Biochemist: The target is Lipopolysaccharide-assembly, a protein from the Bacteroidota/Chlorobiota group.

Target sequence: MGWAGLRGWLPVGLALGLLTGCGYYSFTGAAIPSHLNTIAIPLAEDNSLSTVTGLDETLTQFLVERFVNQTRLSLEPAEADADAVLQARIQRYQNAPTSVSGDEVATRNRVTLTVAVVYTDQVNDAVLLERTFTGFGEYDPVAEGLDGERVAAVTALEDIADDIFTAATSNW

Starting minibinder: LEELLEALLRRAARELSEGNFKEAFSYAYLILQIAKKRGVSKKELRRLMKRFFKYYEKYGGDEELLEKFRKYYERMLAA

Folding the sequences together gives this model.
């Protein structure tokens, strides 16, 4: 595979990847079982020992924005009355340098979050999804400081919420 | 007033102005959940919700959603 051969395959590979990706994204209407009309999304629990406040509230907001605002489901705050329940728990928070440069100075930190989810159908008494999700965000600890860490954590939670929503709305 | 609660209220107001009533009430429910967890006083919560209801009156919307939300909100205040 010479340089010219790599260039010749790159356009074809991109086109094939786009077609495959478009196929997956053709399900943008989010598959929700037809008997589910309401969902309860209790505040996420935060068991992470993180120093960043409000991760539970932020994760809950991101989940509501996906499961309610991007579907036909309506939010039911009374968990016992809801057709479905989406429970999330932040299990782990890590903040660590991603690498050390040749001069032993870390150039970026990675915030990694782990979230456990149970998504339950209360009409049929079935667990629709029970899984752990991991996401991350990166920041420059020197240039961005504590604000950068918060943004990285929010980025990680947003990606986790996307992954939860994708997993929950696939295979119906 | 917490910065997050104020931001959620602004998002609720934006959704009302765009006719997205289900989405507006989802933000209103989030405000209630967070206020309860943080121990926000009933006086402060009433101030927040008075502003939400004022936005609702301005834009109008879905009376079934409003009635359901109001019943939940009043039960929460009574507890």
């Amino acid at each position: 595979m010479g340089w010219a051969g790599l260039r010749g395959w790159l356009p074809v590979g991109l086109a094939l990847g786009l077609l495959t990706g478009c196929g997956y994204y053709s399900f943008t209407g989010a598959a929700i079982p037809s008997h589910l009309n309401t969902i309860a999304i209790p505040l996420a629990e935060d068991n992470s020992l993180s120093t960043v406040t409000g991760l539970d509230e932020t994760l809950t907001q991101f989940l509501v924005e996906r499961f309610v605002n991007q579907t036909r489901l309506s939010l039911e705050p009374a968990e016992a009355d809801a057709d479905a329940v989406l429970q999330a728990r932040i299990q782990r928070y890590q903040n660590a340098p991603t690498s050390v440069s040749g001069d032993e100075v870390a150039t970026r930190n990675r915030v990694t979050l782990t979230v456990a989810v149970v998504y339950t159908d209360q009409v049929n008494d079935a667990v629709l999804l029970e899984r752990t999700f991991t996401g991350f965000g990166e920041y420059d600890p020197v240039a961005e400081g504590l604000d950068g860490e918060r943004v990285a954590a929010v980025t990680a939670l947003e990606d986790i919420a996307d992954d939860i929503f994708t997993a929950a709305t696939s295979n119906w | 007033l917490e910065e997050l609660l104020e931001a959620l209220l602004r998002r609720a107001a934006r959704e009302l102005s765009e006719g997205n009533f289900k989405e507006a009430f989802s933000y209103a429910y989030l405000i209630l959940q967070i206020a309860k967890k943080r121990g926000v006083s009933k006086k402060e919560l009433r101030r927040l919700m008075k502003r939400f209801f004022k936005y609702y009156e301005k834009y109008g919307g879905d009376e079934e959603l409003l009635e359901k939300f109001r019943k939940y909100y009043e039960r929460m205040l009574a507890a």

Structural biologist: Every structure and binding outcome here is computed, and none comes from an experiment.

Biochemist: Does the binder swap R38->Q count as affinity maturation?

Structural biologist: No, predicted affinity erodes sharply. R38, on binder helix 2, forms a salt bridge with target E57. Glutamine keeps a hydrogen bond to that acid, but binder Q33 also loses its packing against target L43. The positive charge probably matters here. The starting design remains the parent.

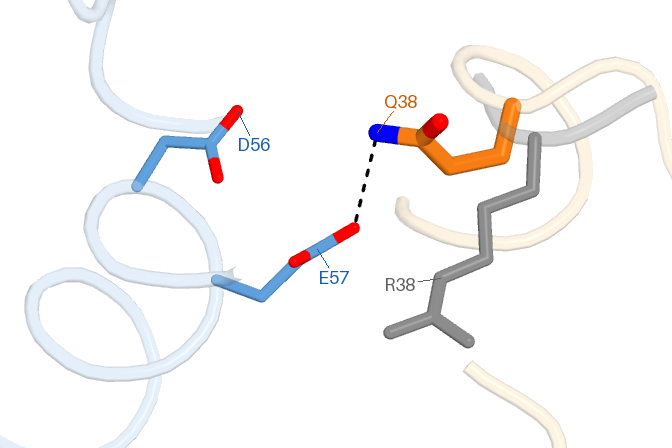
R38->Q beside target D56 and E57, with the old side chain gray, the new one orange and target residues blue. Throughout, dashed lines are the polar contacts of just the one model drawn; the discussion ignores those that don't recur across predictions.

Biochemist: Would the binder bind better or worse after Y27->E?

Structural biologist: Far worse, by prediction. Y27 on helix 2 lies against target E65 and hydrogen-bonds to it, whereas glutamate only grazes target Q61. Binder L8, K22 and L30 lose some packing too. Replacing a ring with an acid beside E65 plausibly adds repulsion while removing contact surface. Y27 stays.

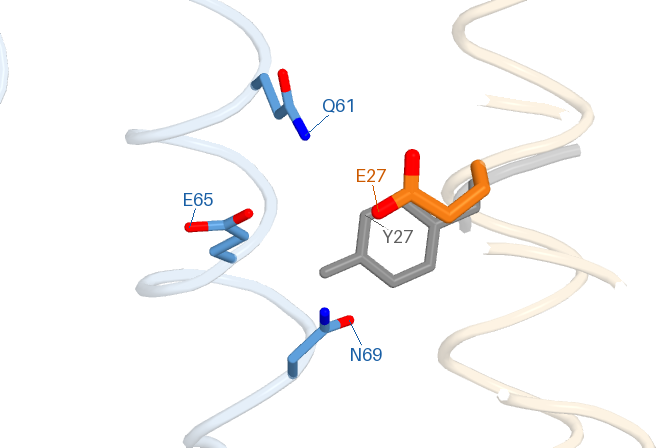
Y27->E with target Q61, E65 and N69.

Biochemist: After Y27->R, Y56->F, K68->R and R75->K, how well does it bind?

Structural biologist: Much less well, the predictions say, so the parent stands. Binder R27 pairs with target E65 and hydrogen-bonds to Q61, but the ring's packing is gone. On helix 4, R68 drops the lysine's salt bridge to target E76. Binder positions 56 and 75 have no lasting target contact either way. Either loss could contribute, but this step cannot separate them.

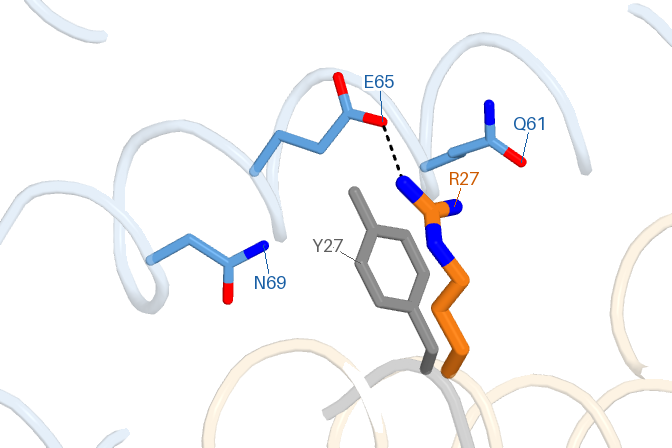
Y27->R with target Q61, E65 and N69.

Biochemist: With L30->D, Q33->N, I34->F and K68->Q, does the binder become less sticky?

Structural biologist: Yes, it is predicted to be far less sticky, and all four are dropped. The variant cannot be placed reliably, so its contacts are unknown. In the parent, L30 rests on target T60, Q61 and V64, Q33 hydrogen-bonds to the target's I41 backbone, and I34 and K68 meet target E57 and E76, respectively. Burying aspartate in the leucine's place is one plausible cost.

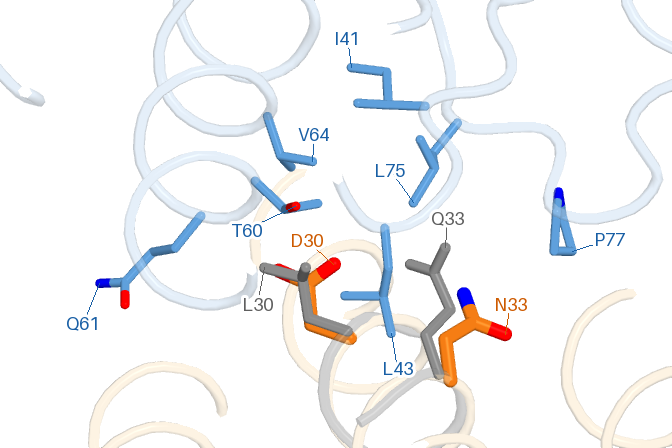
L30->D and Q33->N laid onto the parent's pose, near target I41, L43, T60, Q61 and V64.

Biochemist: If we swap in L8->Q, E23->Y, Y29->V and R38->K, does it hold on any differently?

Structural biologist: Yes, it loses much of its predicted hold. Q8 on helix 1 hydrogen-bonds to target Q61 in place of packing there. On helix 2, Y23 still touches target N69, V29 still touches target L75 and P77, and K38 pairs with target D56 instead of E57. Binder R11 and Y27 turn toward target Q61, giving up a salt bridge and packing at E65. Poorer engagement of E57 and E65 may be responsible. None of these swaps is kept.

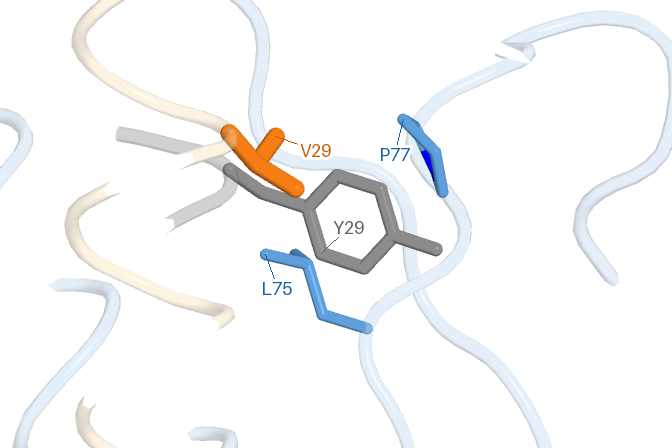
Y29->V with target L75 and P77.

Biochemist: Is L66->E an affinity-maturing change?

Structural biologist: No, computed affinity stays about flat. Neither side chain at this helix 4 position makes stable contact with the target, which probably explains the indifference. The parent keeps L66.

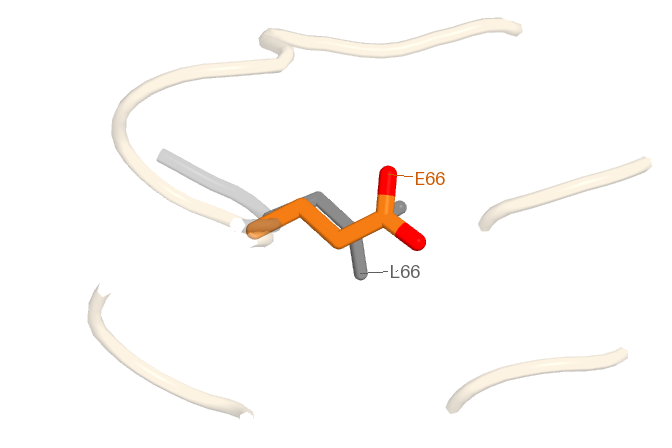
L66->E, with no target residue near enough to draw.

Biochemist: Is binding better or worse after S26->I?

Structural biologist: Worse, as modelled. S26 on helix 2 hydrogen-bonds to target N69, while isoleucine presses against target V64 and E65, and the binder shifts. Its Y29 gains contacts with target I41 and V64, but its L8, R11 and K22 lose interactions with target Q61, E65 and the V68 backbone, respectively. A branched side chain seems too bulky for the original fit, so serine stays.

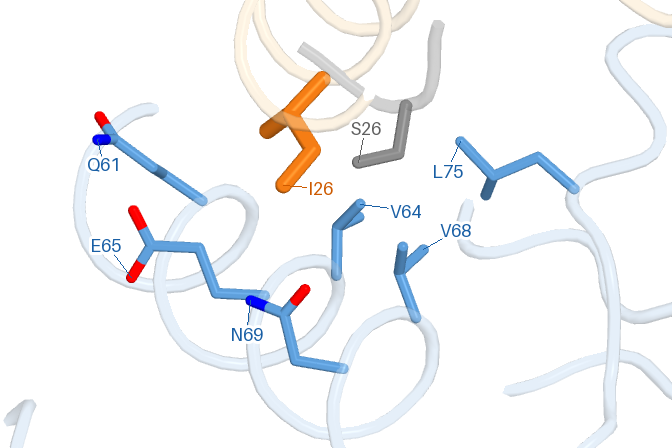
S26->I among target V64, E65, V68 and N69.

Biochemist: How well does it bind with R11->K, S26->V, R38->T and K68->N?

Structural biologist: It is expected to bind far less well, and the parent is unchanged. The original binder residues form salt bridges to target E65, E57 and E76, plus the hydrogen bond to N69. No trustworthy arrangement emerges for the variant, so its contacts cannot tell us which swap matters.

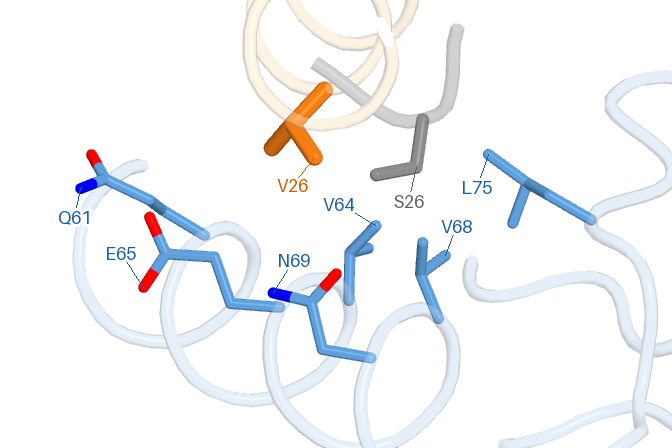
S26->V among target V64, E65, V68 and N69.

Biochemist: With R11->K alone, does the binder become less sticky?

Structural biologist: No, it is predicted to be stickier, and this becomes the parent. Arginine and lysine at this helix 1 position both form a salt bridge with target E65, so that contact doesn't explain the gain. The same swap was in the previous step, which shows how a group can conceal a useful change.

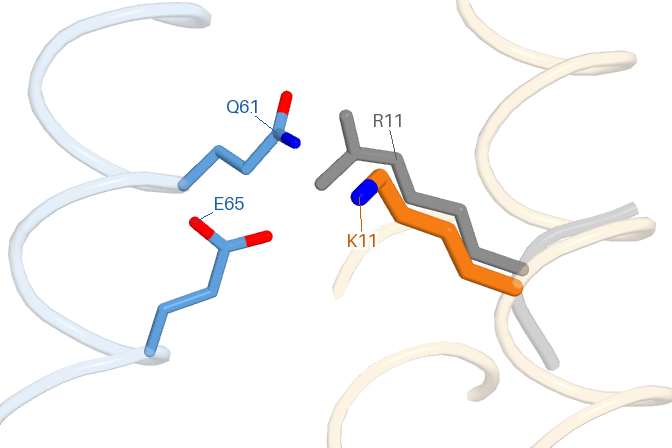
R11->K with target Q61 and E65.

Biochemist: Do L4->R, L8->E, L30->N and I34->V change its hold?

Structural biologist: Yes, the modelled hold is far weaker, and the binder sits differently. R4 on helix 1 turns packing against target E57 into a salt bridge, and binder V34 still touches that acid. But binder E8 hardly reaches target Q61, and N30 keeps Q61 while losing T60 and V64. The new charge pair apparently cannot offset the lost nonpolar packing. All four are discarded.

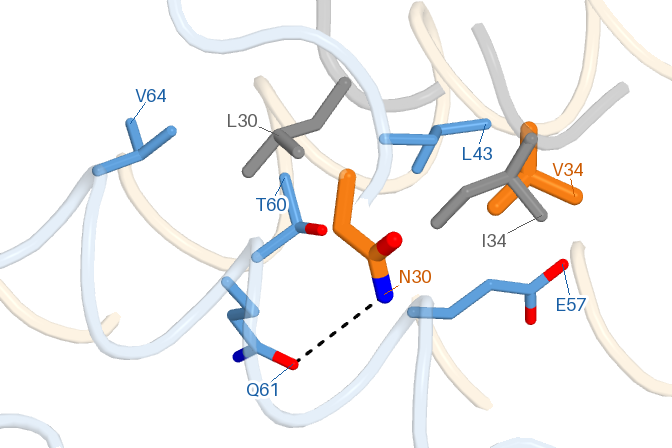
L30->N and I34->V with target L43, E57, T60, Q61 and V64.

Biochemist: Would K11->R, Y27->H, I34->V and K37->R mature affinity?

Structural biologist: No, predicted affinity falls steeply, so the parent stays. Binder H27 contacts target Q61 instead of E65 and N69. Farther along helix 2, V34 adds packing on target L43, while R37 trades target E57 for E45 and the backbone of L43 and A44. Position 11 keeps its salt bridge, but undoing the earlier gain there is a likely cost, as is losing the tyrosine.

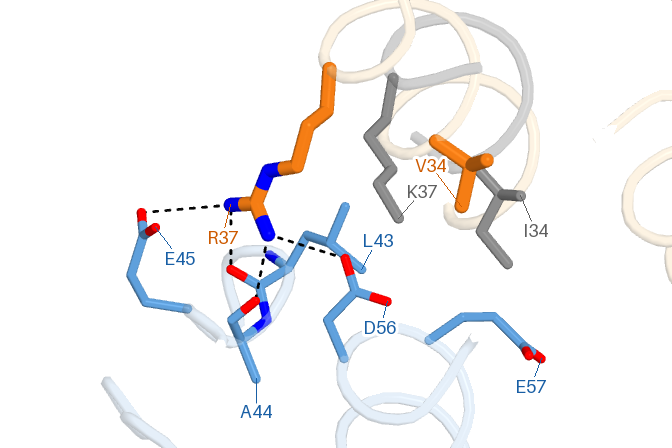
K37->R and I34->V with target L43, A44, E45, D56 and E57.

Biochemist: Does it bind better or worse after L30->M?

Structural biologist: Worse, according to the prediction. In the middle of helix 2, methionine retains target Q61 and V64 but misses T60, and binder K37 lets go of target E57. Leucine's branched shape may fit this patch better than a flexible chain does, so L30 stays.

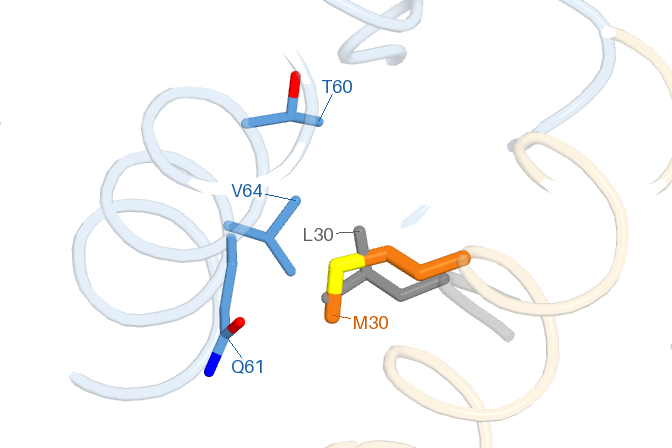
L30->M with target T60, Q61 and V64.

Biochemist: And how well does it bind after L8->M?

Structural biologist: Probably less well, going by the computation. Both residues reach from helix 1 to target Q61, and the only contact lost is binder K37's packing against target E57. That hardly explains the decline. The parent retains leucine.

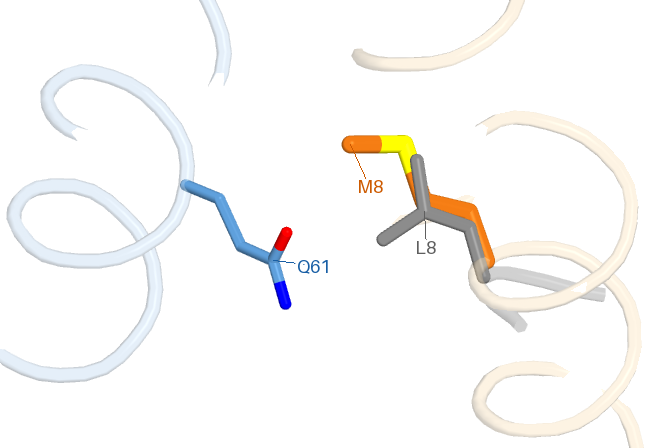
L8->M beside target Q61.

Biochemist: Does Q33->E make it less sticky?

Structural biologist: No, it is predicted to be about equally sticky. Glutamate on helix 2 still leans on target L43 but lacks the hydrogen bond to the I41 backbone, suggesting that this bond is dispensable. The swap is not carried forward.

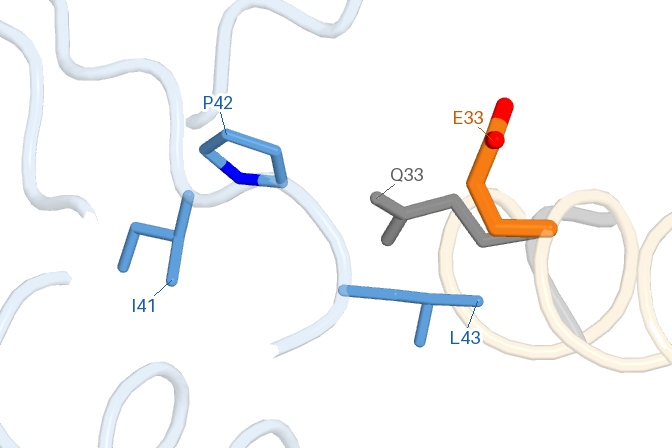
Q33->E with target I41, P42 and L43.

Biochemist: If we swap in K37->R by itself, does it hold on differently?

Structural biologist: Not really; the expected hold is similar. Both side chains touch target L43 and pair with D56. Arginine gains hydrogen bonds to the target backbone at L43 and A44 but gives up E57, perhaps an even trade. The parent keeps lysine.

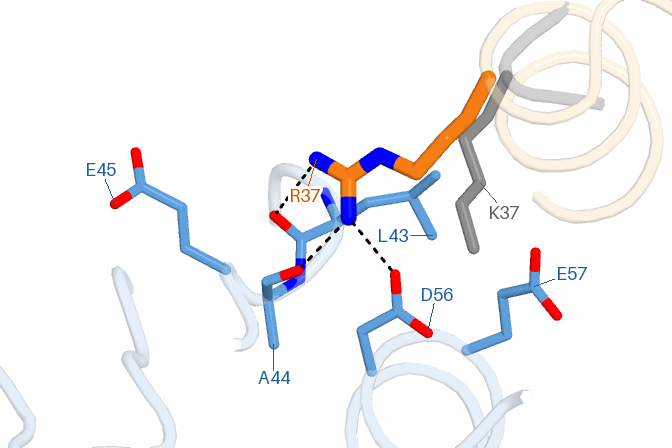
K37->R with target L43, A44, D56 and E57.

Biochemist: Would E23->M, Q33->M, K37->R and K54->R together be affinity-maturing?

Structural biologist: Yes, predicted affinity improves, and all four are kept. Early in helix 2, E23 touches only target N69, whereas M23 also spreads over V64, E65 and V68. Binder M33 keeps target L43 without the backbone bond, R37 behaves as it does alone, and position 54 on helix 3 still has no persistent target contact. Binder K22 and I34 gain packing on target L73 and L43, respectively, while binder K11 loses its salt bridge and L30 loses target T60. Replacing an acid near target E65 with a nonpolar chain is an appealing explanation, but no step isolates it.

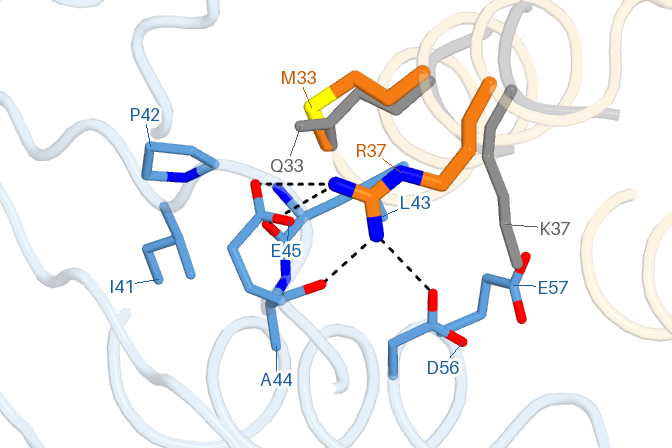
K37->R and Q33->M with target I41, L43, A44 and D56.

Biochemist: Which design comes out best overall?

Structural biologist: That one, which carries R11->K, E23->M, Q33->M, K37->R and K54->R. It is predicted to bind better than the start, with a confidently modelled interface.

Final sequence: LEELLEALLRKAARELSEGNFKMAFSYAYLILMIAKRRGVSKKELRRLMKRFFRYYEKYGGDEELLEKFRKYYERMLAA

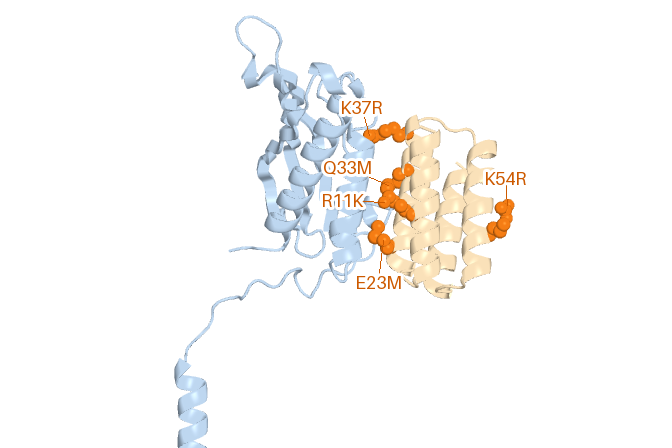
The whole final complex, with the target pale blue, the binder pale orange and side chains that differ from the start as orange spheres.

Biochemist: What does this target want from a binder?

Structural biologist: The predictions favor an interface carried by helix 2, with nonpolar packing flanked by positive charges. Single swaps support binder Y27 against target E65, L30 against target Q61 and V64, a positive R38 beside target E57, and a small serine at binder position 26. On helix 1, they favor leucine at 8 and lysine at 11.

Methionine at binder position 23 looks useful, though only as part of a group. Position 33 tolerates several side chains that reach target L43, and 37 accepts lysine or arginine facing target D56. In the modelled complex, binder K22 hydrogen-bonds to the target backbone at V68, T71 and L73, binder Y29 and Y72 cover target P77, and binder K68 pairs with target E76, but none of these is varied alone.

The predictions argue against neutralizing binder R38, putting an acid at 27, adding branched bulk at 26, or replacing the leucines at 8 and 30, even with methionine.